Side-chain swaps in an antibody against an Oscillospiraceae topoisomerase

The target was a topoisomerase from Oscillospiraceae, possibly a single domain of it: MIDRRYNSGEQFVMYSKEEIEAARNTDMVRFLEQHEGFSFKSSDGWLICNEHDSLKINPDRYTWHWYSRNLFGKGAIDWLCKVNGYGFKDAVARLIMRGGEGI

The starting antibody Fv, with VH and VL each numbered sequentially, was: VH: QVQLVQSGAEVKKPGASVKVSCKASGYTFTDYLMHWVRQAPGQGLEWIGYISPKRGNAYYNQKFKNRVTMTRDTSTSTAYMELSRLRSEDTAVYYCARGGYAYGIYDYVLDIWGQGTTLTVSS VL: DIQMTQSPSSLSASVGDRVTITCKASQSVTSVGISYLNWYQQKPGKAPKLLIYAASDLQSGVPSRFSGSGSGTDFTLTISPVQAEDFATYYCQQDLQDHITFGAGTKLELK

Backbone model:
């Protein structure tokens, strides 16, 4: 991991480890409801997306698996990057700018 | 003083059941997932599953899904794992282990372990 | 499920040596800047003890002679210099998927 506070020549926006961890711990269900407009139903201990029935969320650890797309991740940064095409820093910025809704 | 204290050793016959307890102290029991891991003699570690003490729901390794039940009592900060239809292959040390912070990216990092409960299954 | 392969299964070392233990995952355990790979130490008759999480982050109270590195599928635990209390079995563990898997372990023995 490279600390970009030392200006590698391409990136000037830096986040602390604590800020990144807070973004990673964003409430995943609330995030998907707000960001994607998804709704969920509970089934057998999992949350299943009503809009995409192959998308399942583990409500206890924020892992998600989108079986029809063969994608999976943990938390909202992974979602923004893998599903929405964000770069890492933009994903962190997006989650921090929502007023600290993460942990 | 975070610690997990498990119930004592068990000797069982094939076909019986066992229920192991794990009492937590020194932290907020409902804030962390509780995992169960076993280790057969001379063998490595095998994950059995976890329970969320907050919600009471459990997630099991498919190998054990039809034979294991995990429960907890939040009033005593105690987790339980019951394994049924025991076989000689279930002879192992059974550990409870605390996940990091529940609902976080490190919730499967097992940072505190109980002392282990030895189960012997023999005819 | 992601299978974890450790090597070597055992090795001998003297106090003061540098040892390296490897762990290879059957598929990447790195997702968006985090490697979901943990290392544990276990002495005979004792419960495992967490050493390293997120491939390279030292658990509180663990001596700095322990270090972890790697990403993707290939990870290493390095002990330098080996001390008398380090003779134990070491396990890697992935925590990316909903199903935890451990490596089979590497036993470090006194030469």
């Amino acid at each position: 991991m490279i600390d970009r506070r030392y200006n590698s020549g391409e990136q000037f926006v830096m986040y602390s480890k604590e800020e990144i961890e807070a973004a990673r711990n964003t409430d995943m269900v609330r995030f998907l409801e707000q960001h994607e407009g998804f709704s969920f139903k509970s089934s057998d201990g999992w949350l299943i997306c009503n809009e995409h029935d192959s998308l399942k969320i583990n409500p206890d650890r924020y892992t998600w698996h989108w079986y029809s797309r063969n994608l999976f991740g943990k938390g909202a940064i992974d979602w923004l990057c893998k599903v929405n095409g964000y770069g890492f820093k933009d994903a962190v910025a997006r989650l921090i700018m929502r007023g600290g809704e993460g942990i | 003083q975070v610690q997990l204290v498990q119930s004592g050793a068990e000797v069982k016959k094939p076909g019986a059941s066992v229920k192991v307890s794990c009492k937590a102290s020194g932290y907020t029991f409902t804030d962390y997932l509780m995992h169960w891991v076993r280790q057969a003699p001379g063998q490595g570690l095998e994950w059995i599953g976890y329970i969320s003490p907050k919600r009471g729901n459990a997630y099991y390794n498919q190998k054990f899904k039809n034979r294991v039940t995990m429960t907890r009592d939040t009033s005593t900060s105690t987790a339980y794992m019951e394994l049924s239809r025991l076989r000689s292959e279930d002879t192992a040390v059974y550990y409870c282990a605390r996940g990091g912070y529940a609902y976080g990216i490190y919730d499967y990092v097992l940072d505190i372990w109980g002392q282990g409960t030895t189960l012997t299954v023999s005819s | 499920d992601i299978q974890m392969t450790q090597s070597p299964s055992s090795l001998s070392a003297s106090v003061g040596d540098r040892v390296t233990i490897t762990c290879k995952a059957s598929q990447s355990v790195t997702s968006v800047g985090i490697s979901y790979l943990n290392w544990y130490q276990q002495k005979p008759g004792k419960a495992p003890k967490l050493l390293i999480y997120a491939a390279s982050d030292l658990q509180s109270g663990v001596p700095s002679r322990f270090s972890g590195s790697g990403s993707g599928t290939d990870f290493t635990l390095t002990i330098s210099p080996v001390q008398a209390e380090d003779f134990a079995t070491y396990y890697c563990q992935q925590d990316l998927q909903d199903h935890i898997t451990f490596g089979a372990g590497t036993k470090l023995e006194l030469k």

All structures and binding outcomes here were predicted by computation, and none was measured.

The first mutant, VH L33Y in CDR-H1, sharply decreased predicted affinity relative to the starting design, the initial incumbent. Leucine had only grazed target D60, yet with tyrosine no complex could be modelled confidently. A ring may not have fitted there.

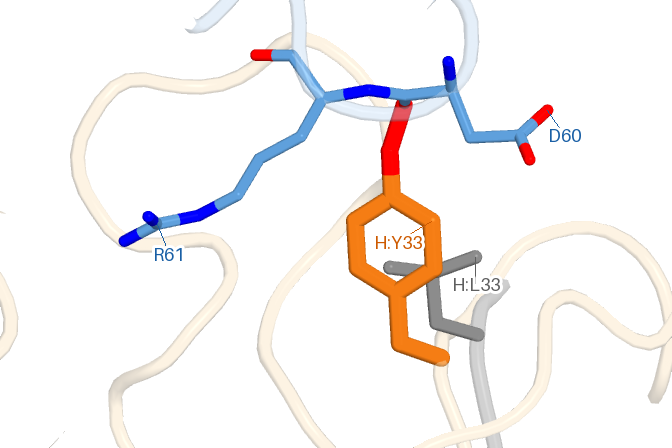
VH L33Y near target D60 and R61, with the old side chain gray, the new one orange and target residues blue. Each close-up shows one of several predicted models, with close polar atoms joined by dashes; the text follows the consensus of the predictions, so the two can differ.

Pairing VH R55M in CDR-H2 with VH Y108K in CDR-H3 was predicted to impair binding severely. The arginine had rested against target P59 and formed a salt bridge with D60, while the tyrosine had hydrogen-bonded to target R61. No reliable complex emerged, and neither swap could be blamed alone.

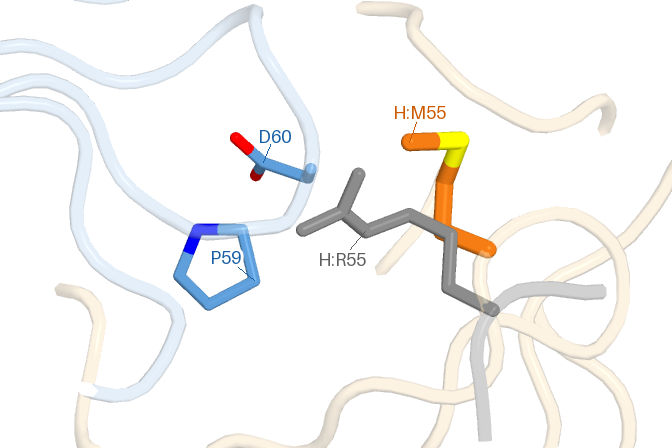
VH R55M beside target P59 and D60.

With VL Y36F in CDR-L1, predicted affinity decreased. Phenylalanine leaned on target K74, which tyrosine had scarcely reached, and VH Y106 gained a hydrogen bond to target E21. These contacts did not explain the decline.

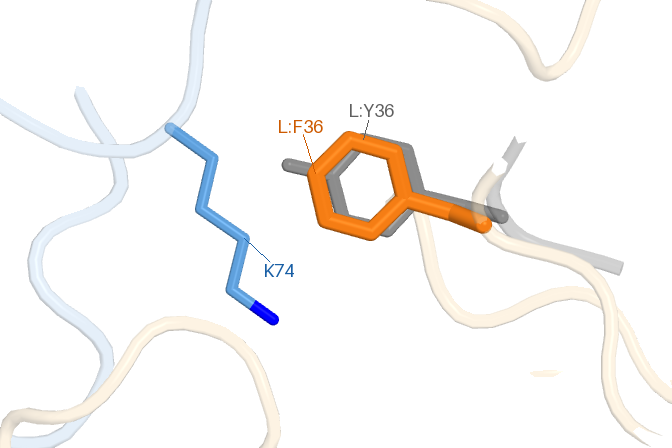
VL Y36F beside target K74.

VH Y103F in CDR-H3, together with the framework swap VL Y53W, left predicted affinity about level. VH 103 gave up its contacts with target P59, D60 and Y62 and merely brushed N25, while VL 53 lost its faint touch on target K17. Neither tyrosine seemed essential, but the incumbent stayed.

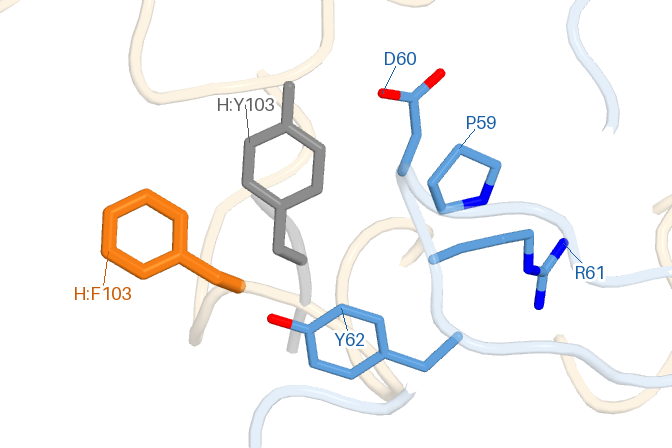
VH Y103F with target P59, D60, R61 and Y62.

VH R55Y caused a large decrease in predicted affinity. As with the methionine mutant, the antibody could not be placed confidently. Both replacements removed the positive charge facing target D60, suggesting that this salt bridge anchored CDR-H2.

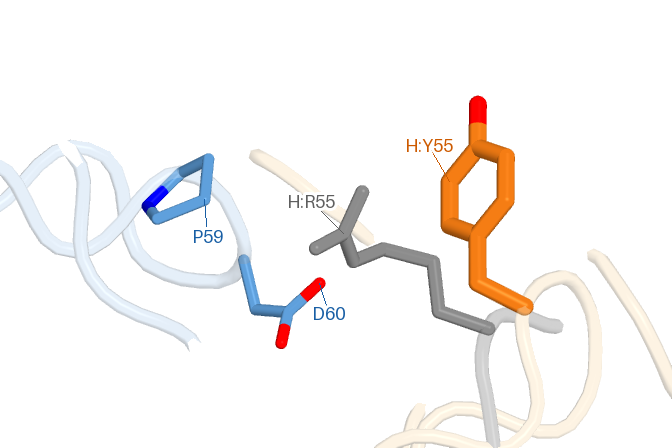
VH R55Y beside target P59 and D60.

VL I34L in CDR-L1 was predicted to improve binding, and this mutant became the incumbent. Both side chains lay against target R24, so the contacts offered no clear reason. Leucine branches farther from the backbone and may have fitted the arginine's hydrocarbon stem better.

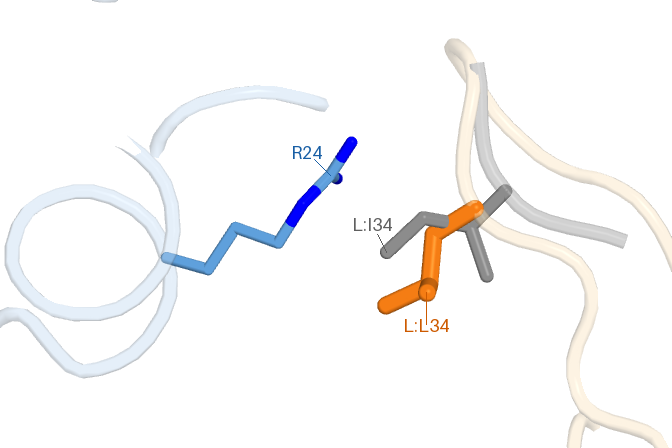
VL I34L against target R24.

Adding VH Y59W in CDR-H2 and VH Y103G increased predicted affinity, and both were carried forward. In the incumbent, VH Y59 had only skimmed target W46, whereas the broader tryptophan settled against W46 and N58. At VH 103, glycine replaced packing against target D60 with a hydrogen bond between the backbones. Aromatic coverage, loop flexibility or both could have helped.

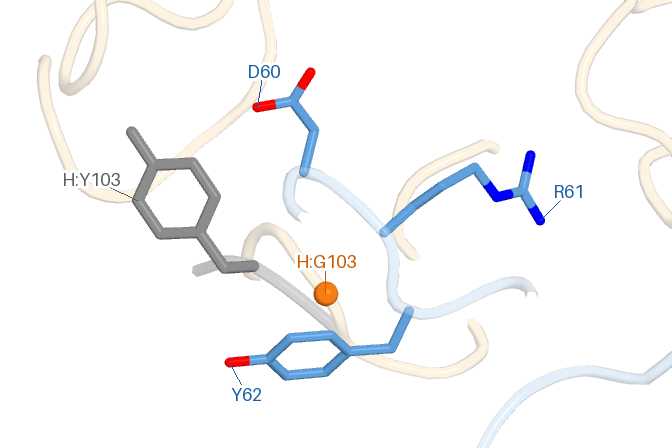
VH Y103G with target D60, R61 and Y62.

When VH G103Q was combined with VL L96W in CDR-L3, predicted affinity decreased. Glutamine met target Y62 but lost the backbone bond to D60, and tryptophan reached beyond target F72 to K74. VH D107 also lost its salt bridge to target R61, so the added bulk may have unsettled the polar contacts of CDR-H3.

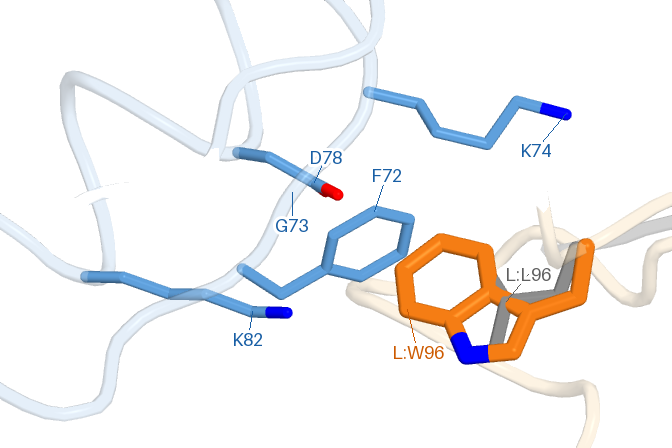
VL L96W with target F72, K74, D78 and K82.

A mutant carrying VH S52N in CDR-H2 and VH I105F in CDR-H3 was predicted to bind less well. Asparagine hydrogen-bonded to target D60, which serine had hardly met, and phenylalanine added packing against target E21 and N25 to that on R24 and K74. The richer contacts did not account for the result.

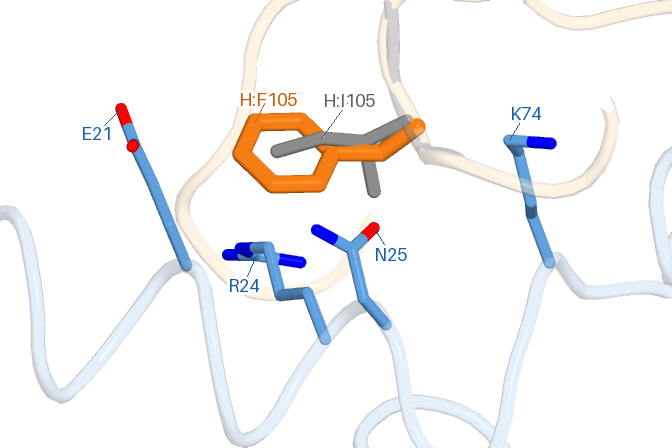
VH I105F among target E21, R24, N25 and K74.

VL Y53E decreased predicted affinity. Glutamate might have paired with target K17, near the old tyrosine, but it found no stable partner. Tryptophan had lost the same contact without evident cost, so shifts elsewhere may have mattered more, including a lost hydrogen bond from the VH G104 backbone to target K74.

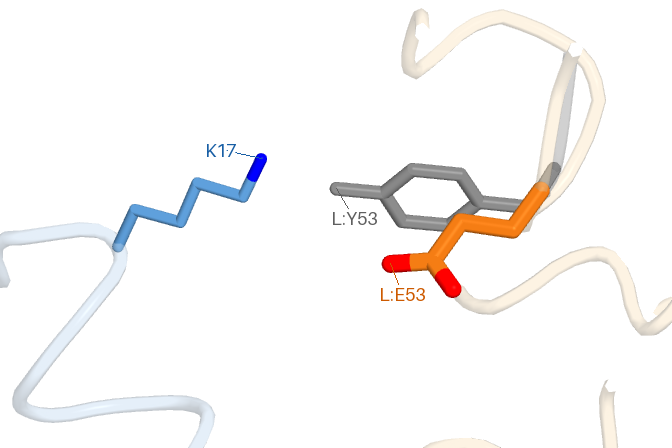
VL Y53E near target K17.

After VL G33E in CDR-L1, predicted affinity was essentially unchanged. Glycine had lightly touched target R24, whereas glutamate lay against target F88 and formed no salt bridge. The swap was not kept.

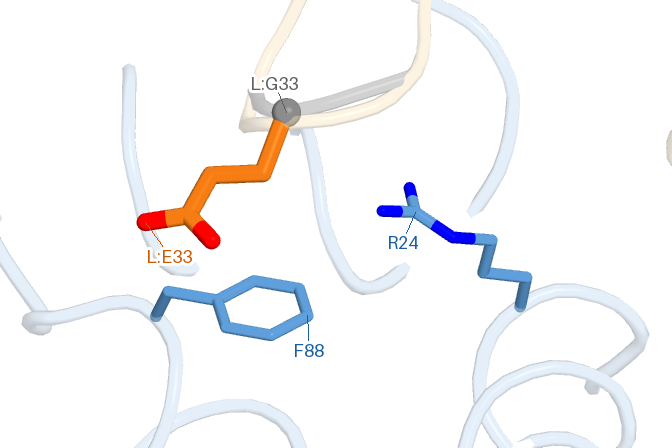
VL G33E with target R24 and F88.

VH S52W plus VL D95Y in CDR-L3 was predicted to impair binding greatly. Tryptophan pressed against target D60 while VH R55 came away from target P59, and VL 95 lost its backbone hydrogen bond to target R61. The rings may have crowded this target loop, though their effects could not be separated.

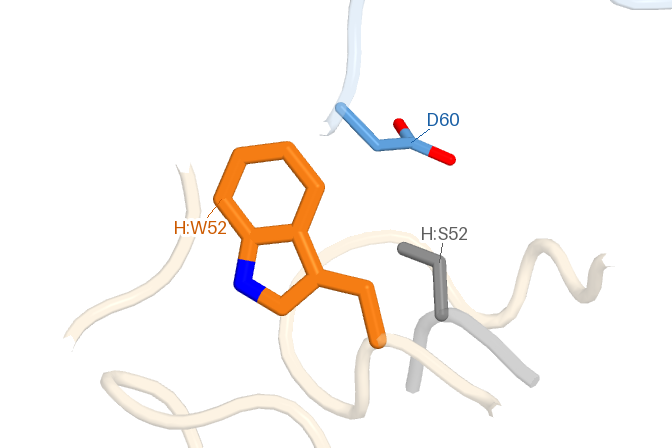
VH S52W beside target D60.

The double swap VH L33K and VH I105K decreased predicted affinity steeply. VH K33 hydrogen-bonded to the backbone of target D60, but VH K105 kept only glancing contact with target R24, N25 and K74, which isoleucine had engaged. The backbone bonds from VH G103 and G104 to the target vanished too. Repulsion from target R24 and K74 plausibly contributed.

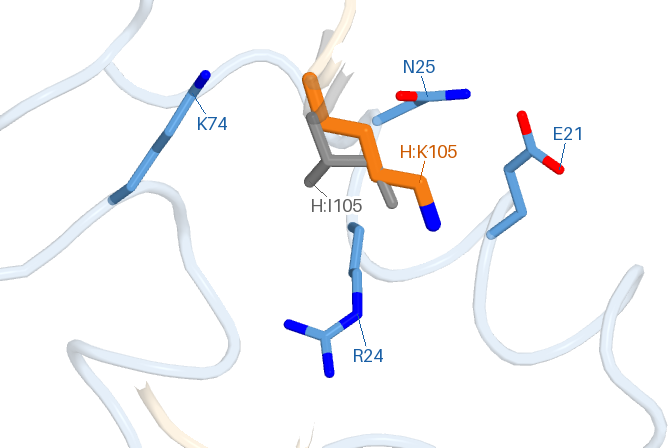
VH I105K among target E21, R24, N25 and K74.

VL L34E was predicted to impair binding. Glutamate kept leucine's contact with target R24 and added a salt bridge to it, but VH I105 and VL Y36 drew away from target K74, and VH Y106 lost its bond to target E21. The new charge pair may not have repaid those losses and the cost of stripping water from a carboxylate.

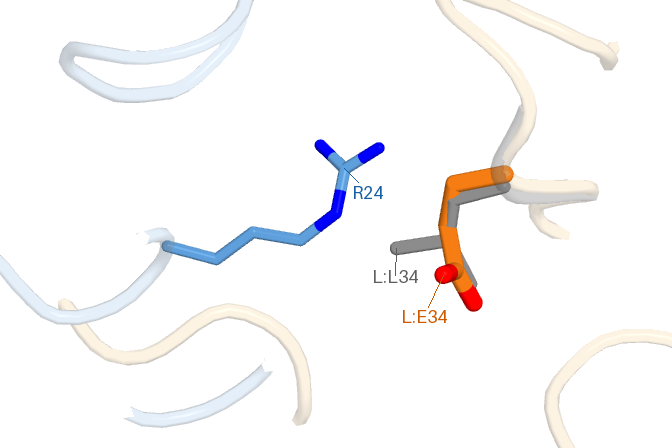
VL L34E against target R24.

With VH I105L alone, predicted affinity decreased. Leucine preserved the contact with target R24 and the backbone bond to N25, but neither it nor VL Y36 rested against target K74 any longer. Isoleucine's particular shape appeared to matter, beyond its hydrophobicity.

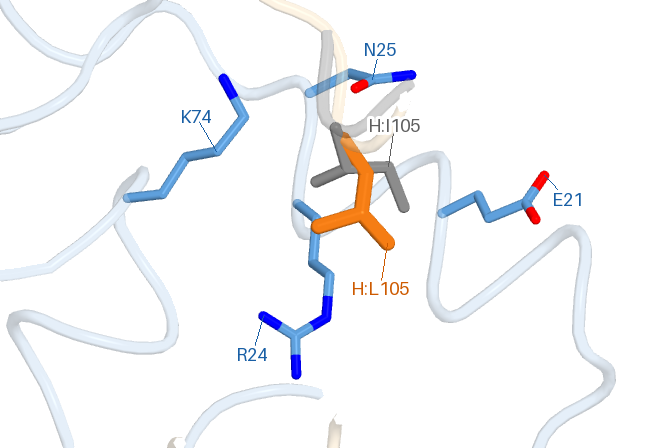
VH I105L among target E21, R24, N25 and K74.

Combining VH S52M with VL Y53L lowered predicted affinity. Methionine made fuller contact with target D60 than serine had, while VH Y50 lost its hydrogen bond to that residue, and leucine fell short of target K17. Like the asparagine and tryptophan mutants, this hinted that VH 52 was better left small, though each had included another swap.

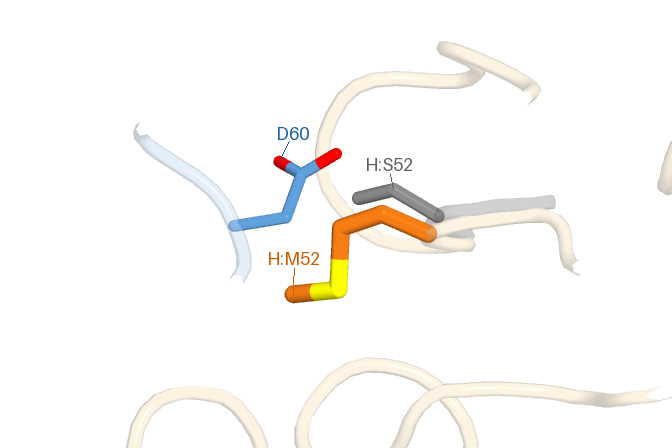
VH S52M beside target D60.

VH Y108G increased predicted affinity and gave a new incumbent. The tyrosine had lain against target R61, which glycine hardly reached. VH L33 and Y50 now closed against that arginine, and VH S52 hydrogen-bonded to target D60. Removing the ring may have let these neighbours seat better, although VH Y50 lost hold of target D60 and VH I105 of target K74.

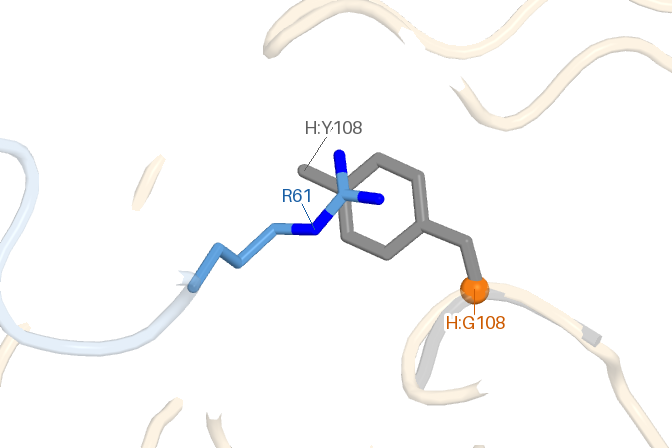
VH Y108G beside target R61.

VH A102K with VH I105D, both in CDR-H3, was predicted to impair binding. Lysine, like alanine, only grazed target D60. Aspartate kept isoleucine's contacts with target R24 and N25 but formed no salt bridge. The contacts explained little, though placing unpaired charges at an interface is often costly.

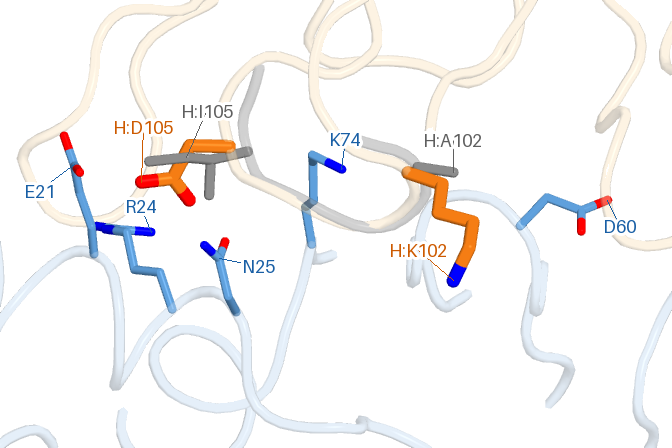
VH I105D and VH A102K with target E21, R24, N25, D60 and K74.

The best design overall carried VH Y59W, Y103G and Y108G with VL I34L. Its predicted affinity was far above that of the start, and its interface was modelled with confidence. Its sequence was: VH: QVQLVQSGAEVKKPGASVKVSCKASGYTFTDYLMHWVRQAPGQGLEWIGYISPKRGNAWYNQKFKNRVTMTRDTSTSTAYMELSRLRSEDTAVYYCARGGYAGGIYDGVLDIWGQGTTLTVSS VL: DIQMTQSPSSLSASVGDRVTITCKASQSVTSVGLSYLNWYQQKPGKAPKLLIYAASDLQSGVPSRFSGSGSGTDFTLTISPVQAEDFATYYCQQDLQDHITFGAGTKLELK

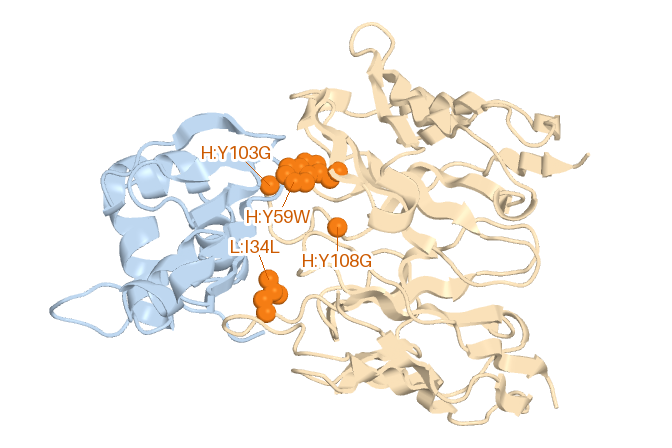
The whole final complex, with the target pale blue, the antibody pale orange and the side chains that differ from the start as orange spheres.

The predictions favored a binder that gripped the target's N58 to R61 stretch with complementary charges and hydrogen bonds. Positive VH R55 faced target D60, negative VH D107 bridged target R61 and K74, and the CDR-L3 backbone also bonded to target R61. Around them, the preferred design had aromatics at VH Y50 and W59, the latter covering target W46, an aliphatic VH L33 and a small, polar VH S52. Glycines at VH 103 and 108 appeared to leave room for this fit, though only the latter was tested alone.

Along the target's helices, the predictions favored aliphatic side chains of specific shape: VH I105 and VL L34 against target R24, and VL V32 against target C81 and F88. The VL S31 hydroxyl suited target D78 and K82, and tyrosine was preferred to phenylalanine at nearby VL 36. The models argued against removing the charge at VH 55, adding bulk at VH 33 or probably VH 52, and putting charges at VL 34 or probably VH 105. Extra contacts, even a salt bridge, did not reliably increase predicted affinity.